# Editing an antibody Fv against a Bacillota cupin

The target is a cupin from Bacillota, or possibly one domain of it. Cupins are built around a small barrel of β-strands.

Target sequence: MSIEPEVTIARKKDGLRLTSSNDVFVVEPLFQTHGSMEFYRGYIQPLGQYFSEAHQHGVIEYVTVMAGRLTVEVDGNTYHLDEHDSIRFRADRSHKYVNPSETLTILHFVISYNNR

The binder is an antibody Fv, numbered sequentially along each chain.

Starting design: VH: DVQLQESGPSLVKPSQTLSLTCSVTGDSYSPPRSSWIRKFPGNRLEYMGYVNHHGLTAYNPSLKSRISITRDTSKNQYYLDLNSVTTEDTATYYCANNNFDYWGQGTLVTVSA VL: DIVLTQSPATLSVTPGNSVSLSCRASQSVDDKLHWYQQKSHESPRLLIKYASTLESGIPSRFRGRGRGTRFRLSINSVETEDFGMYFCQQDRGSPLTFGGGTKLEIK

Co-folded model of the target and the binder:
């Protein structure tokens, strides 16, 4: 078994990038705790949209807007977030991210798995 | 514990698309992420790519124009499509979790006319 | 790509003796170097992660060392079940790459 160091640093230049097929939504993994949570930096192109299928049952998503604006659509409702706003929602259902502005949206988001 | 199993055709003709399925069972609280790796004749291993829980992908640049990795969350299955195959794509294909501590048994795919 | 060069390509050993396998990276991978064993007709099996951390269930006769560009896997008192292929793998750089392998065979 492995014991992770008590302190780790995610350097911008060392990061992996994951992309949507249309390149609108890009994420950089920052930290992943085995079986528990994943932490990402995300980017949504100006006026871009990304539809996400439901995650596994019990998954919760936390999103903070680090730059720009974000609109989240989930459970038939629409939530508008300004810079530095945060949202928490159950991600075991489909949801959509929208950048409503003509500037890049930058997000931090956490995916939490152990939330029955 | 997580169990992975590859399935799909063992023979594919040149210029066709190689399509494989990785079925994942076991610990239902683990993130549904899968990587694809292949082993060529002569024992060379090549990382092909992976897909995360959002359906976002990272691919080996050598395969970028030909590879597609997708998933079906309801079936806990991951799919590999490799387009326009040649005999150079003959290999044993494995799926594995992101930490590479769980691997499928592998499936040999031969590309031949 | 970060190239991992493993040596020797083949290593013949009598059971009971000890061996050391080498993996050299074309550029520093810090401690992000992992070792796998693959026996005939089996899938790869993770042995060592982060250069020196033994995976759960792996016998203590296996030991990993190294940092940067030079790494070694040691097997003290080789047993008959240890024969097979050994691969190193790095995940410091993208894409992830594997070494060419060392075949450990009976002398």
């Amino acid at each position: 078994m492995s014991i992770e160091p008590e302190v780790t640093i995610a350097r911008k230049k060392d990061g992996l990038r994951l992309t949507s097929s249309n390149d609108v939504f890009v994420v950089e993994p920052l930290f992943q705790t085995h079986g528990s949570m994943e932490f990402y930096r995300g980017y949504i192109q100006p006026l871009g949209q990304y539809f996400s299928e439901a995650h596994q049952h019990g998954v919760i998503e936390y999103v903070t807007v680090m730059a720009g604006r974000l609109t989240v659509e989930v459970d038939g409702n629409t939530y508008h977030l300004d810079e530095h706003d945060s949202i928490r929602f159950r991600a075991d259902r489909s949801h959509k991210y929208v950048n409503p502005s003509e500037t890049l949206t930058i997000l931090h988001f956490v995916i939490s798995y152990n939330n029955r | 514990d997580v169990q992975l199993q590859e399935s799909g055709p063992s023979l594919v003709k040149p210029s066709q698309t190689l399509s494989l399925t990785c079925s994942v069972t076991g610990d239902s609280y683990s993130p549904p992420r899968s990587s694809w790796i292949r082993k060529f004749p002569g024992n060379r291993l090549e990382y092909m790519g992976y897909v995360n829980h959002h359906g976002l992908t990272a691919y080996n640049p050598s395969l970028k124009s030909r590879i597609s990795i997708t998933r079906d969350t309801s079936k806990n299955q991951y799919y590999l499509d490799l387009n326009s195959v040649t005999t150079e794509d003959t290999a044993t294909y494995y799926c594995a979790n992101n930490n590479f501590d769980y691997w499928g048994q592998g499936t040999l795919v031969t590309v031949s006319a | 790509d970060i190239v991992l060069t493993q040596s020797p390509a083949t290593l013949s050993v009598t059971p009971g003796n000890s061996v050391s396998l080498s993996c050299r990276a074309s550029q520093s991978v810090d401690d992000k170097l992992h070792w796998y064993q693959q026996k005939s007709h089996e899938s790869p099996r993770l042995l060592i992660k982060y250069a020196s951390t033994l995976e759960s269930g792996i016998p203590s006769r296996f030991r990993g060392r190294g940092r940067g560009t030079r790494f070694r896997l040691s097997i003290n008192s080789v047993e008959t079940e240890d024969f097979g292929m050994y691969f190193c793998q790095q995940d410091r750089g993208s894409p992830l790459t594997f070494g060419g392998g060392t075949k450990l065979e009976i002398k």

The site combines target strands, carrying residues such as F25, Y40, E61 and I111, with loops that include K13 to S20, H34 and A54 to V59. All structures and binding effects here are model predictions, so experiments might show something different.

## Heavy Y29G/N99D and light D91N/R92K

These edits are predicted to be tolerated, leaving the starting design in place. The start has no reliable docking position, so there are no earlier contacts to compare. In the variant, heavy G29 grazes target G35, Q56, Y113 and N114, and heavy D99 brushes H34. Light K92 forms a salt bridge with target D14, while light N91 makes no lasting contact.

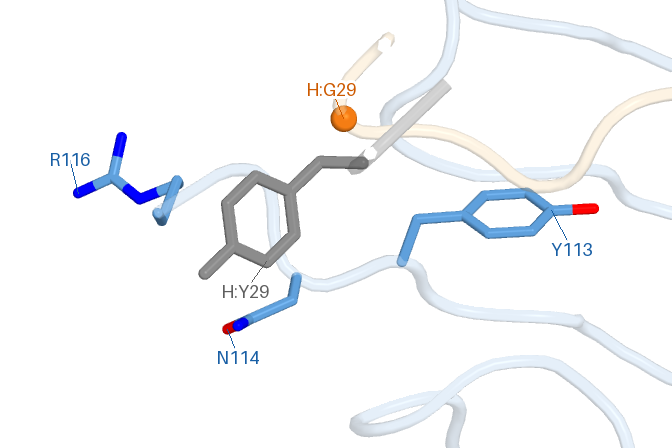
Heavy Y29G near target Y113, N114 and R116, with the old side chain in gray, the new in orange and target residues in blue. The close-ups each come from a single predicted structure, whose polar contacts are dashed; some don't hold up in repeat predictions, and the text doesn't count them.

## Heavy L56S

Heavy L56S is predicted to be damaging and is dropped. It makes a CDR-H2 side chain smaller and more polar, but neither design docks convincingly, so contacts cannot explain the result.

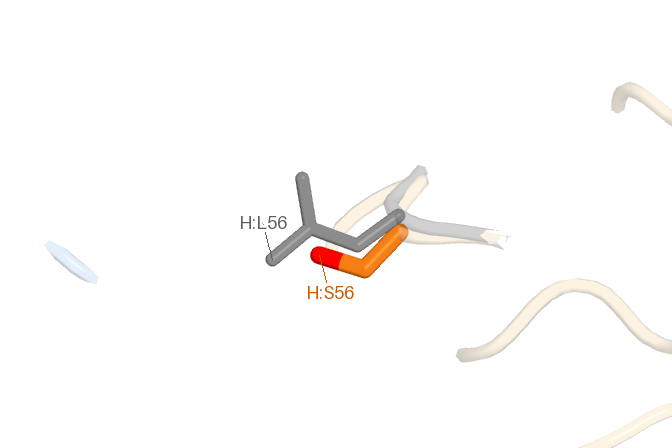
Heavy L56S, with the old binder laid onto the new pose and no target residue close enough to draw.

## Heavy H53Y

The prediction for heavy H53Y is strongly advantageous, making this the best design so far. Where the histidine version had no dependable pose, the CDR-H2 tyrosine rests against target H55, V59 and I111 and hydrogen-bonds to H55 and E61. Tyrosine probably suits this mixed pocket because its ring covers nonpolar surface while its hydroxyl reaches polar partners.

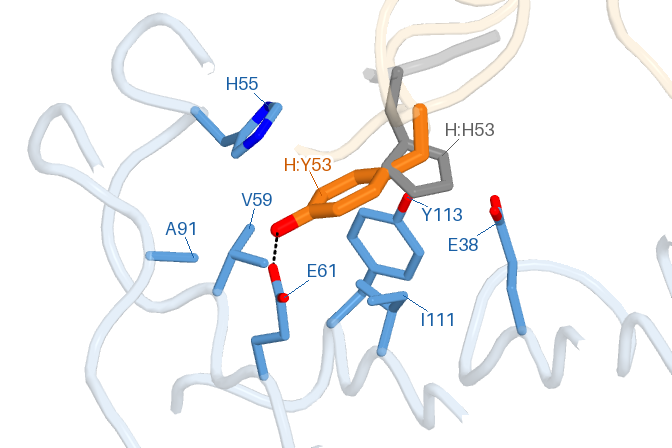
Heavy H53Y among target E38, H55, V59, E61, A91, I111 and Y113.

## Light R92K

Alone, light R92K is predicted to be tolerated, and arginine stays. Both CDR-L3 side chains form a salt bridge with target D14, suggesting that either positive group serves. Lysine avoids arginine's closeness to the positive target K13, but light D30 now sits near D14, another pairing of like charges.

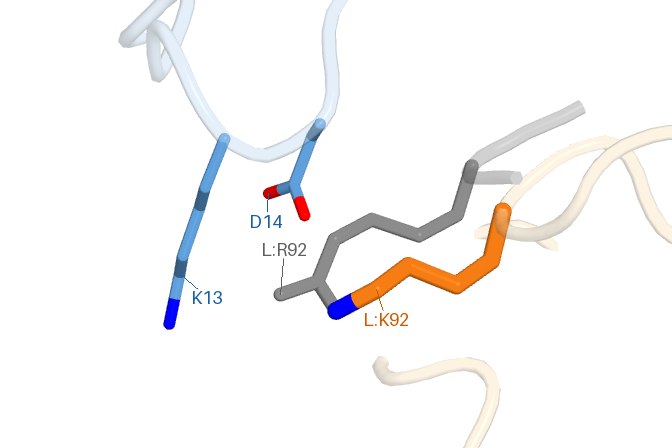
Light R92K beside target K13 and D14.

## Heavy S30M and light D31S/G93A/S94G

This combination is predicted to be advantageous and becomes the best design so far. Heavy position 30, in CDR-H1, trades a backbone hydrogen bond to target Q56 for a glancing contact, while neighboring P31 gains contact with G35. Light A93 meets target D14, which glycine did not. Light position 31 stays off the target, and 94 still only skims L16. The added packing may help, but no single edit can be credited.

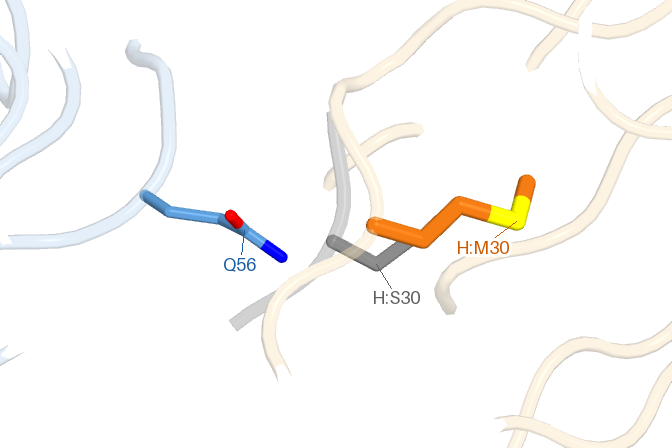
Heavy S30M beside target Q56.

## Heavy R33N

Heavy R33N is predicted to be tolerated and is not kept. The CDR-H1 arginine has a hydrogen bond to target Q32 and a salt bridge to E38, whereas asparagine only brushes E38. A salt bridge can contribute little overall, perhaps because its charges interact almost as well with water.

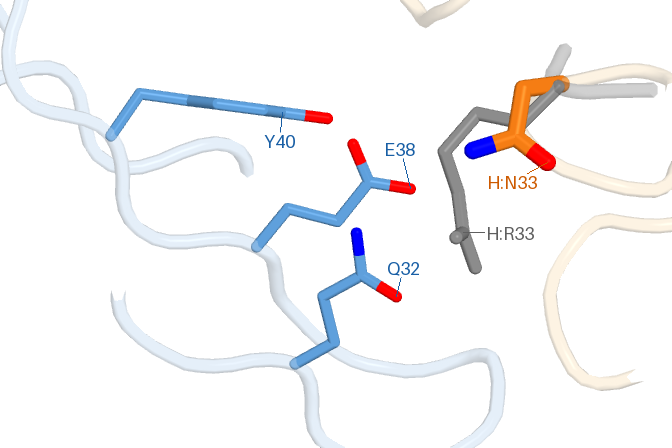
Heavy R33N near target Q32, E38 and Y40.

## Heavy R33H/A58Y/N99D and light R92K

Together these edits are predicted to be tolerated, so the best design so far stands. Heavy H33 replaces the salt bridge to target E38 with a hydrogen bond. Heavy Y58 adds target L16 to alanine's L18 contact, heavy D99 keeps a hydrogen bond to H34, and light K92 keeps the D14 bridge. Elsewhere, heavy T73 loses its bond to the target A54 backbone. Gains and losses may cancel.

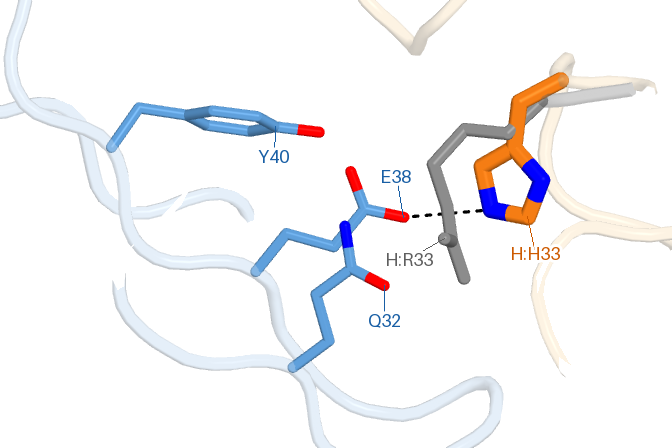
Heavy R33H near target Q32, E38 and Y40.

## Heavy D101L

An advantageous effect is predicted for heavy D101L, which is carried forward. The CDR-H3 aspartate only grazes target H34, and leucine has no persistent contact, so the benefit may be indirect. In CDR-H1, D27 gains a hydrogen bond to target H34, Y29 reaches V59, and P31 moves from G35 and Y113 to H34. Heavy P32 also leaves Y113.

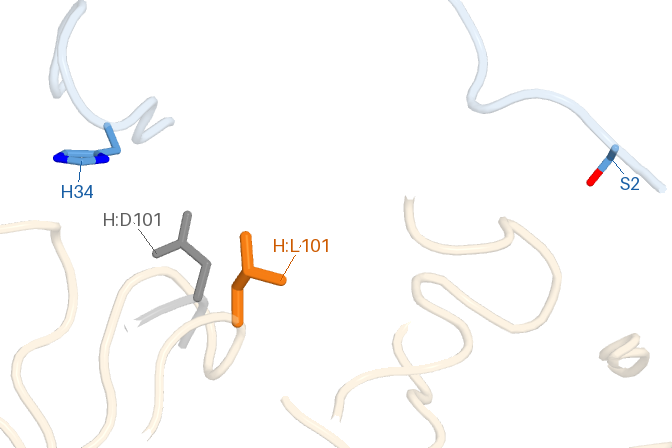
Heavy D101L near target S2 and H34.

## Heavy Y29F/P31K/Y50G/Y53H

This set is predicted to be severely damaging and is discarded. Heavy Y29 lies against target Q56, V59, Y113 and N114 and hydrogen-bonds to the H57 and N114 backbone. Phenylalanine, lacking the hydroxyl, merely skims Y113. Heavy K31 meets target Q56 instead of H34, and heavy G50 gives up L16 and L18. Heavy H53 retains target H55 and I111 but loses tyrosine's hydrogen bonds. The variant cannot separate these losses.

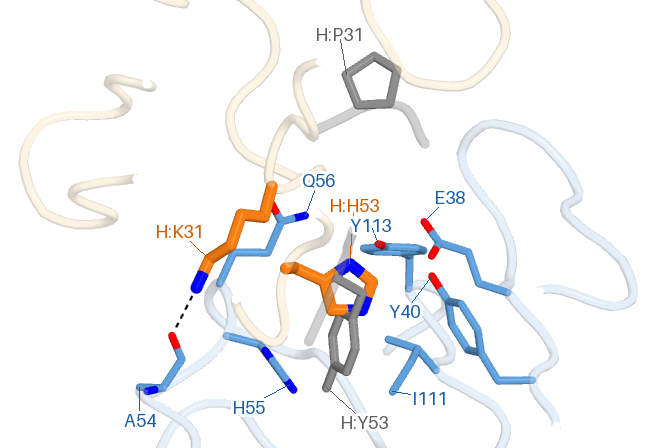
Heavy Y53H and P31K among target E38, Y40, A54, H55, Q56, I111 and Y113.

## Heavy S28R/Y53G/G55R and light L96S

These edits are predicted to be highly damaging and are set aside. Heavy G53 all but vacates the tyrosine's pocket. Heavy R28 loses a backbone hydrogen bond to target Q56 and approaches the similarly charged R116, while light S96 gives up leucine's contact with L16. Heavy R55 gains a salt bridge to target E53, which apparently cannot offset the rest.

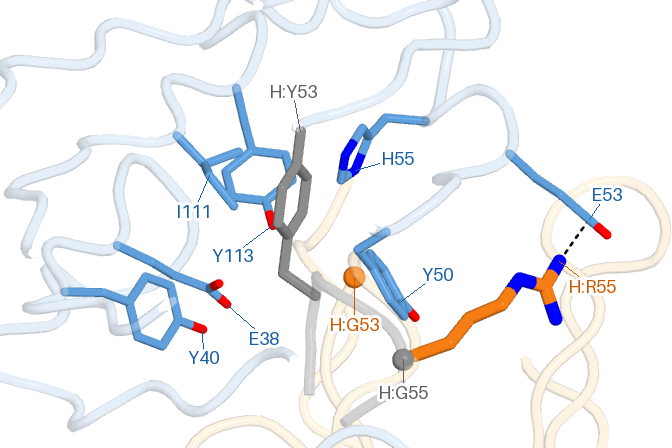
Heavy Y53G and G55R among target E38, Y40, Y50, E53, H55, I111 and Y113.

## Heavy N52I

Heavy N52I is predicted to be very damaging, so asparagine stays. Isoleucine keeps the CDR-H2 contact with target L18 and adds Y40. However, heavy H54 loses target Y40 and bonds to E61 and Y97, while heavy Y50 and light L96 both leave L16. The branched, nonpolar side chain may disturb how the loop sits.

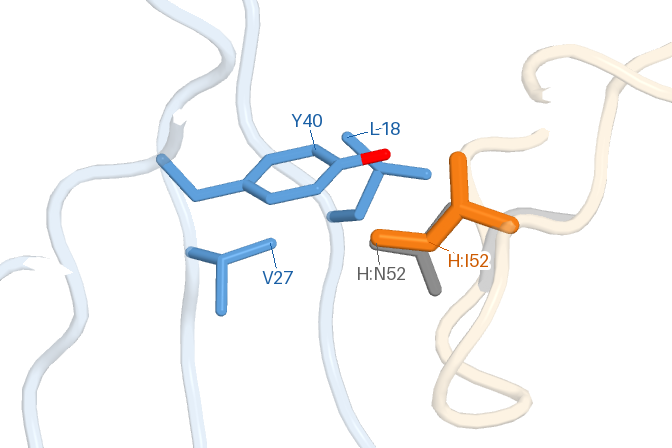
Heavy N52I near target L18, V27 and Y40.

## Heavy Y50N

The predictions show heavy Y50N as tolerated, and the best design so far is unchanged. The CDR-H2 tyrosine covers target L16 and L18, while asparagine just grazes L18, and CDR-H1 shifts some contacts from H34 toward Y113. This aromatic packing appears dispensable.

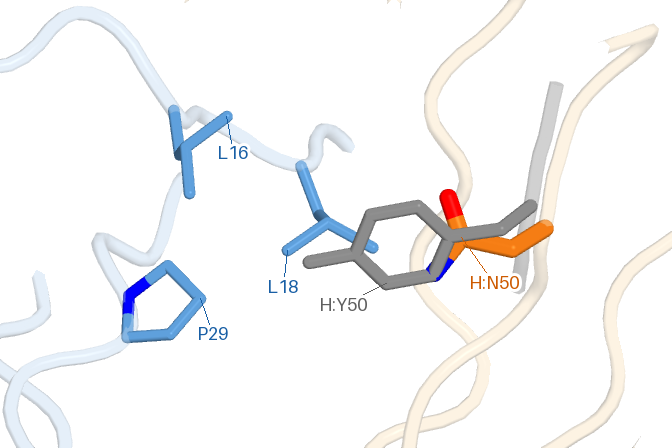
Heavy Y50N near target L16, L18 and P29.

## Heavy P31I/Y53N/G55L/L56F

Predicted to be severely damaging, this variant is dropped. Heavy N53 hydrogen-bonds to target Y113 but gives up the tyrosine's pocket contacts. Heavy I31 leaves target H34, and heavy L55 only brushes T19 and Y50. Heavy F56 preserves leucine's contacts with target L18, T19, S20, F25, V27 and Y50, losing V26. Position 53 is a plausible culprit, though it is not isolated here.

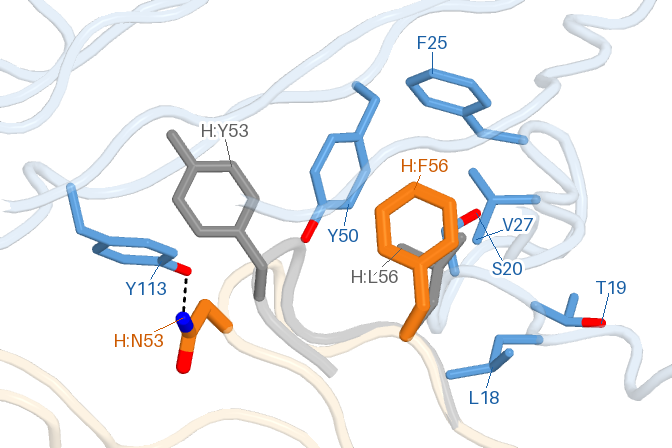
Heavy L56F and Y53N among target L18, T19, S20, F25, V27, Y50 and Y113.

## Heavy N52D

Heavy N52D is predicted to be strongly damaging and is not adopted. Aspartate touches target L18 just as asparagine does, so its own contacts do not explain this, although heavy D27 and P31 lose H34. Since both a nonpolar residue and a similarly sized charged one fare badly, the neutral amide may help hold CDR-H2 in shape.

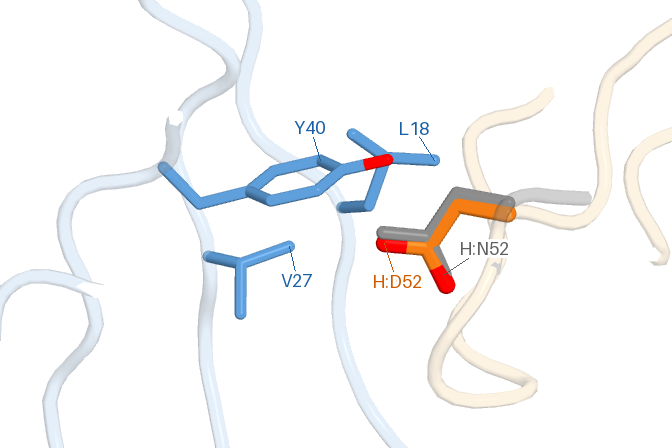
Heavy N52D near target L18, V27 and Y40.

## Heavy T57F

A damaging effect is predicted for heavy T57F, and threonine remains. Both residues make a backbone-to-backbone hydrogen bond from CDR-H2 to target T19, and phenylalanine adds contact with S20 and S21. Meanwhile, heavy D27 and P31 lose target H34, and heavy Y29 loses V59. A large ring against small polar residues may offer little while shifting the binder.

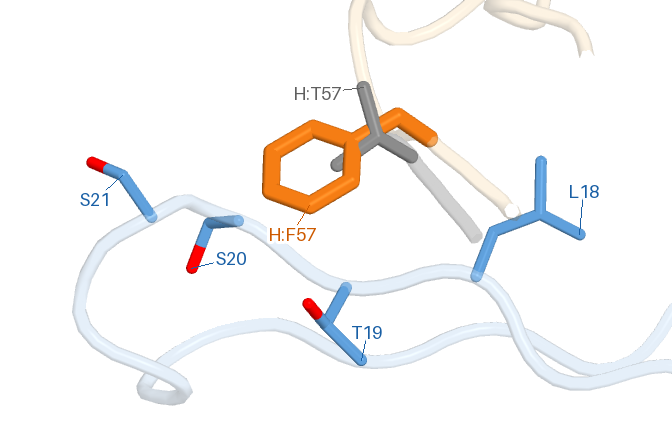
Heavy T57F beside target L18, T19, S20 and S21.

## Heavy Y53H

By itself, heavy Y53H is predicted to be very damaging, so tyrosine stays. Histidine still touches target Y40, H55 and I111 and makes a backbone hydrogen bond to H55, but it loses V59 and the bond to E61. Neighboring heavy H54 also loses target F25 and Y40. This reversal supports the idea that the pocket needs tyrosine's longer reach.

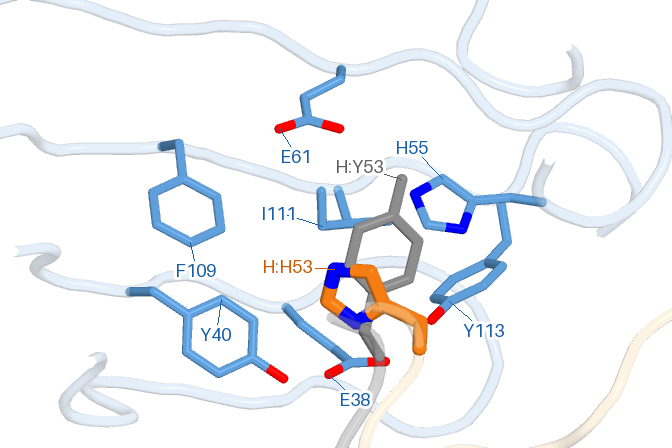
Heavy Y53H among target E38, Y40, H55, E61, F109, I111 and Y113.

## What this target wants from a binder

The best design overall carries heavy S30M/H53Y/D101L and light D31S/G93A/S94G. It is predicted to be far better than the start, with a confidently modelled interface.

Final design: VH: DVQLQESGPSLVKPSQTLSLTCSVTGDSYMPPRSSWIRKFPGNRLEYMGYVNYHGLTAYNPSLKSRISITRDTSKNQYYLDLNSVTTEDTATYYCANNNFLYWGQGTLVTVSA VL: DIVLTQSPATLSVTPGNSVSLSCRASQSVDSKLHWYQQKSHESPRLLIKYASTLESGIPSRFRGRGRGTRFRLSINSVETEDFGMYFCQQDRAGPLTFGGGTKLEIK

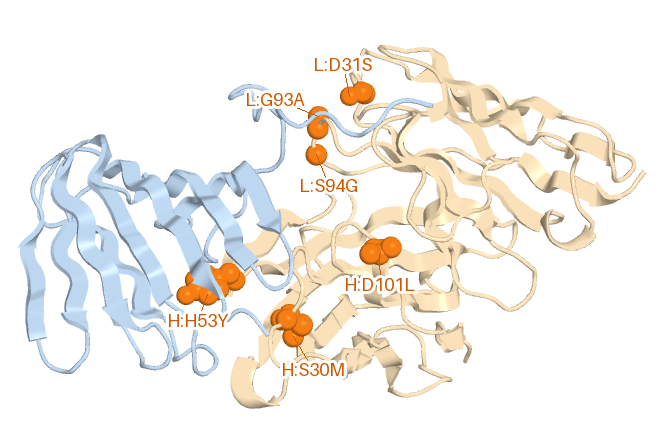
The final complex, with the target in pale blue, the binder in pale orange and side chains that differ from the start as orange spheres.

The predictions favor an interface centered on CDR-H2. The clearest preferences are tyrosine at heavy 53, packing with target Y40, H55, V59 and I111 and bonding to H55 and E61, and asparagine at heavy 52. They also favor leucine over serine at heavy 56, which lies among target L18, F25 and V27, and threonine over phenylalanine at 57. Heavy H54, never edited, contacts target F25, Y40 and F109.

Around this core, heavy Y29 spans target Q56, V59, Y113 and N114, and heavy D27, P31 and P32 gather at H34, though no variant isolates their contributions. Light L96 meets target L16, and light 92 pairs with D14 as either arginine or lysine. Leucine is favored over aspartate at heavy 101, while heavy 33 and 50 each accept asparagine.

The predictions argue against shorter side chains at heavy 53, isoleucine or aspartate at 52, and a bulky ring at 57, even when the replacement brings new contacts.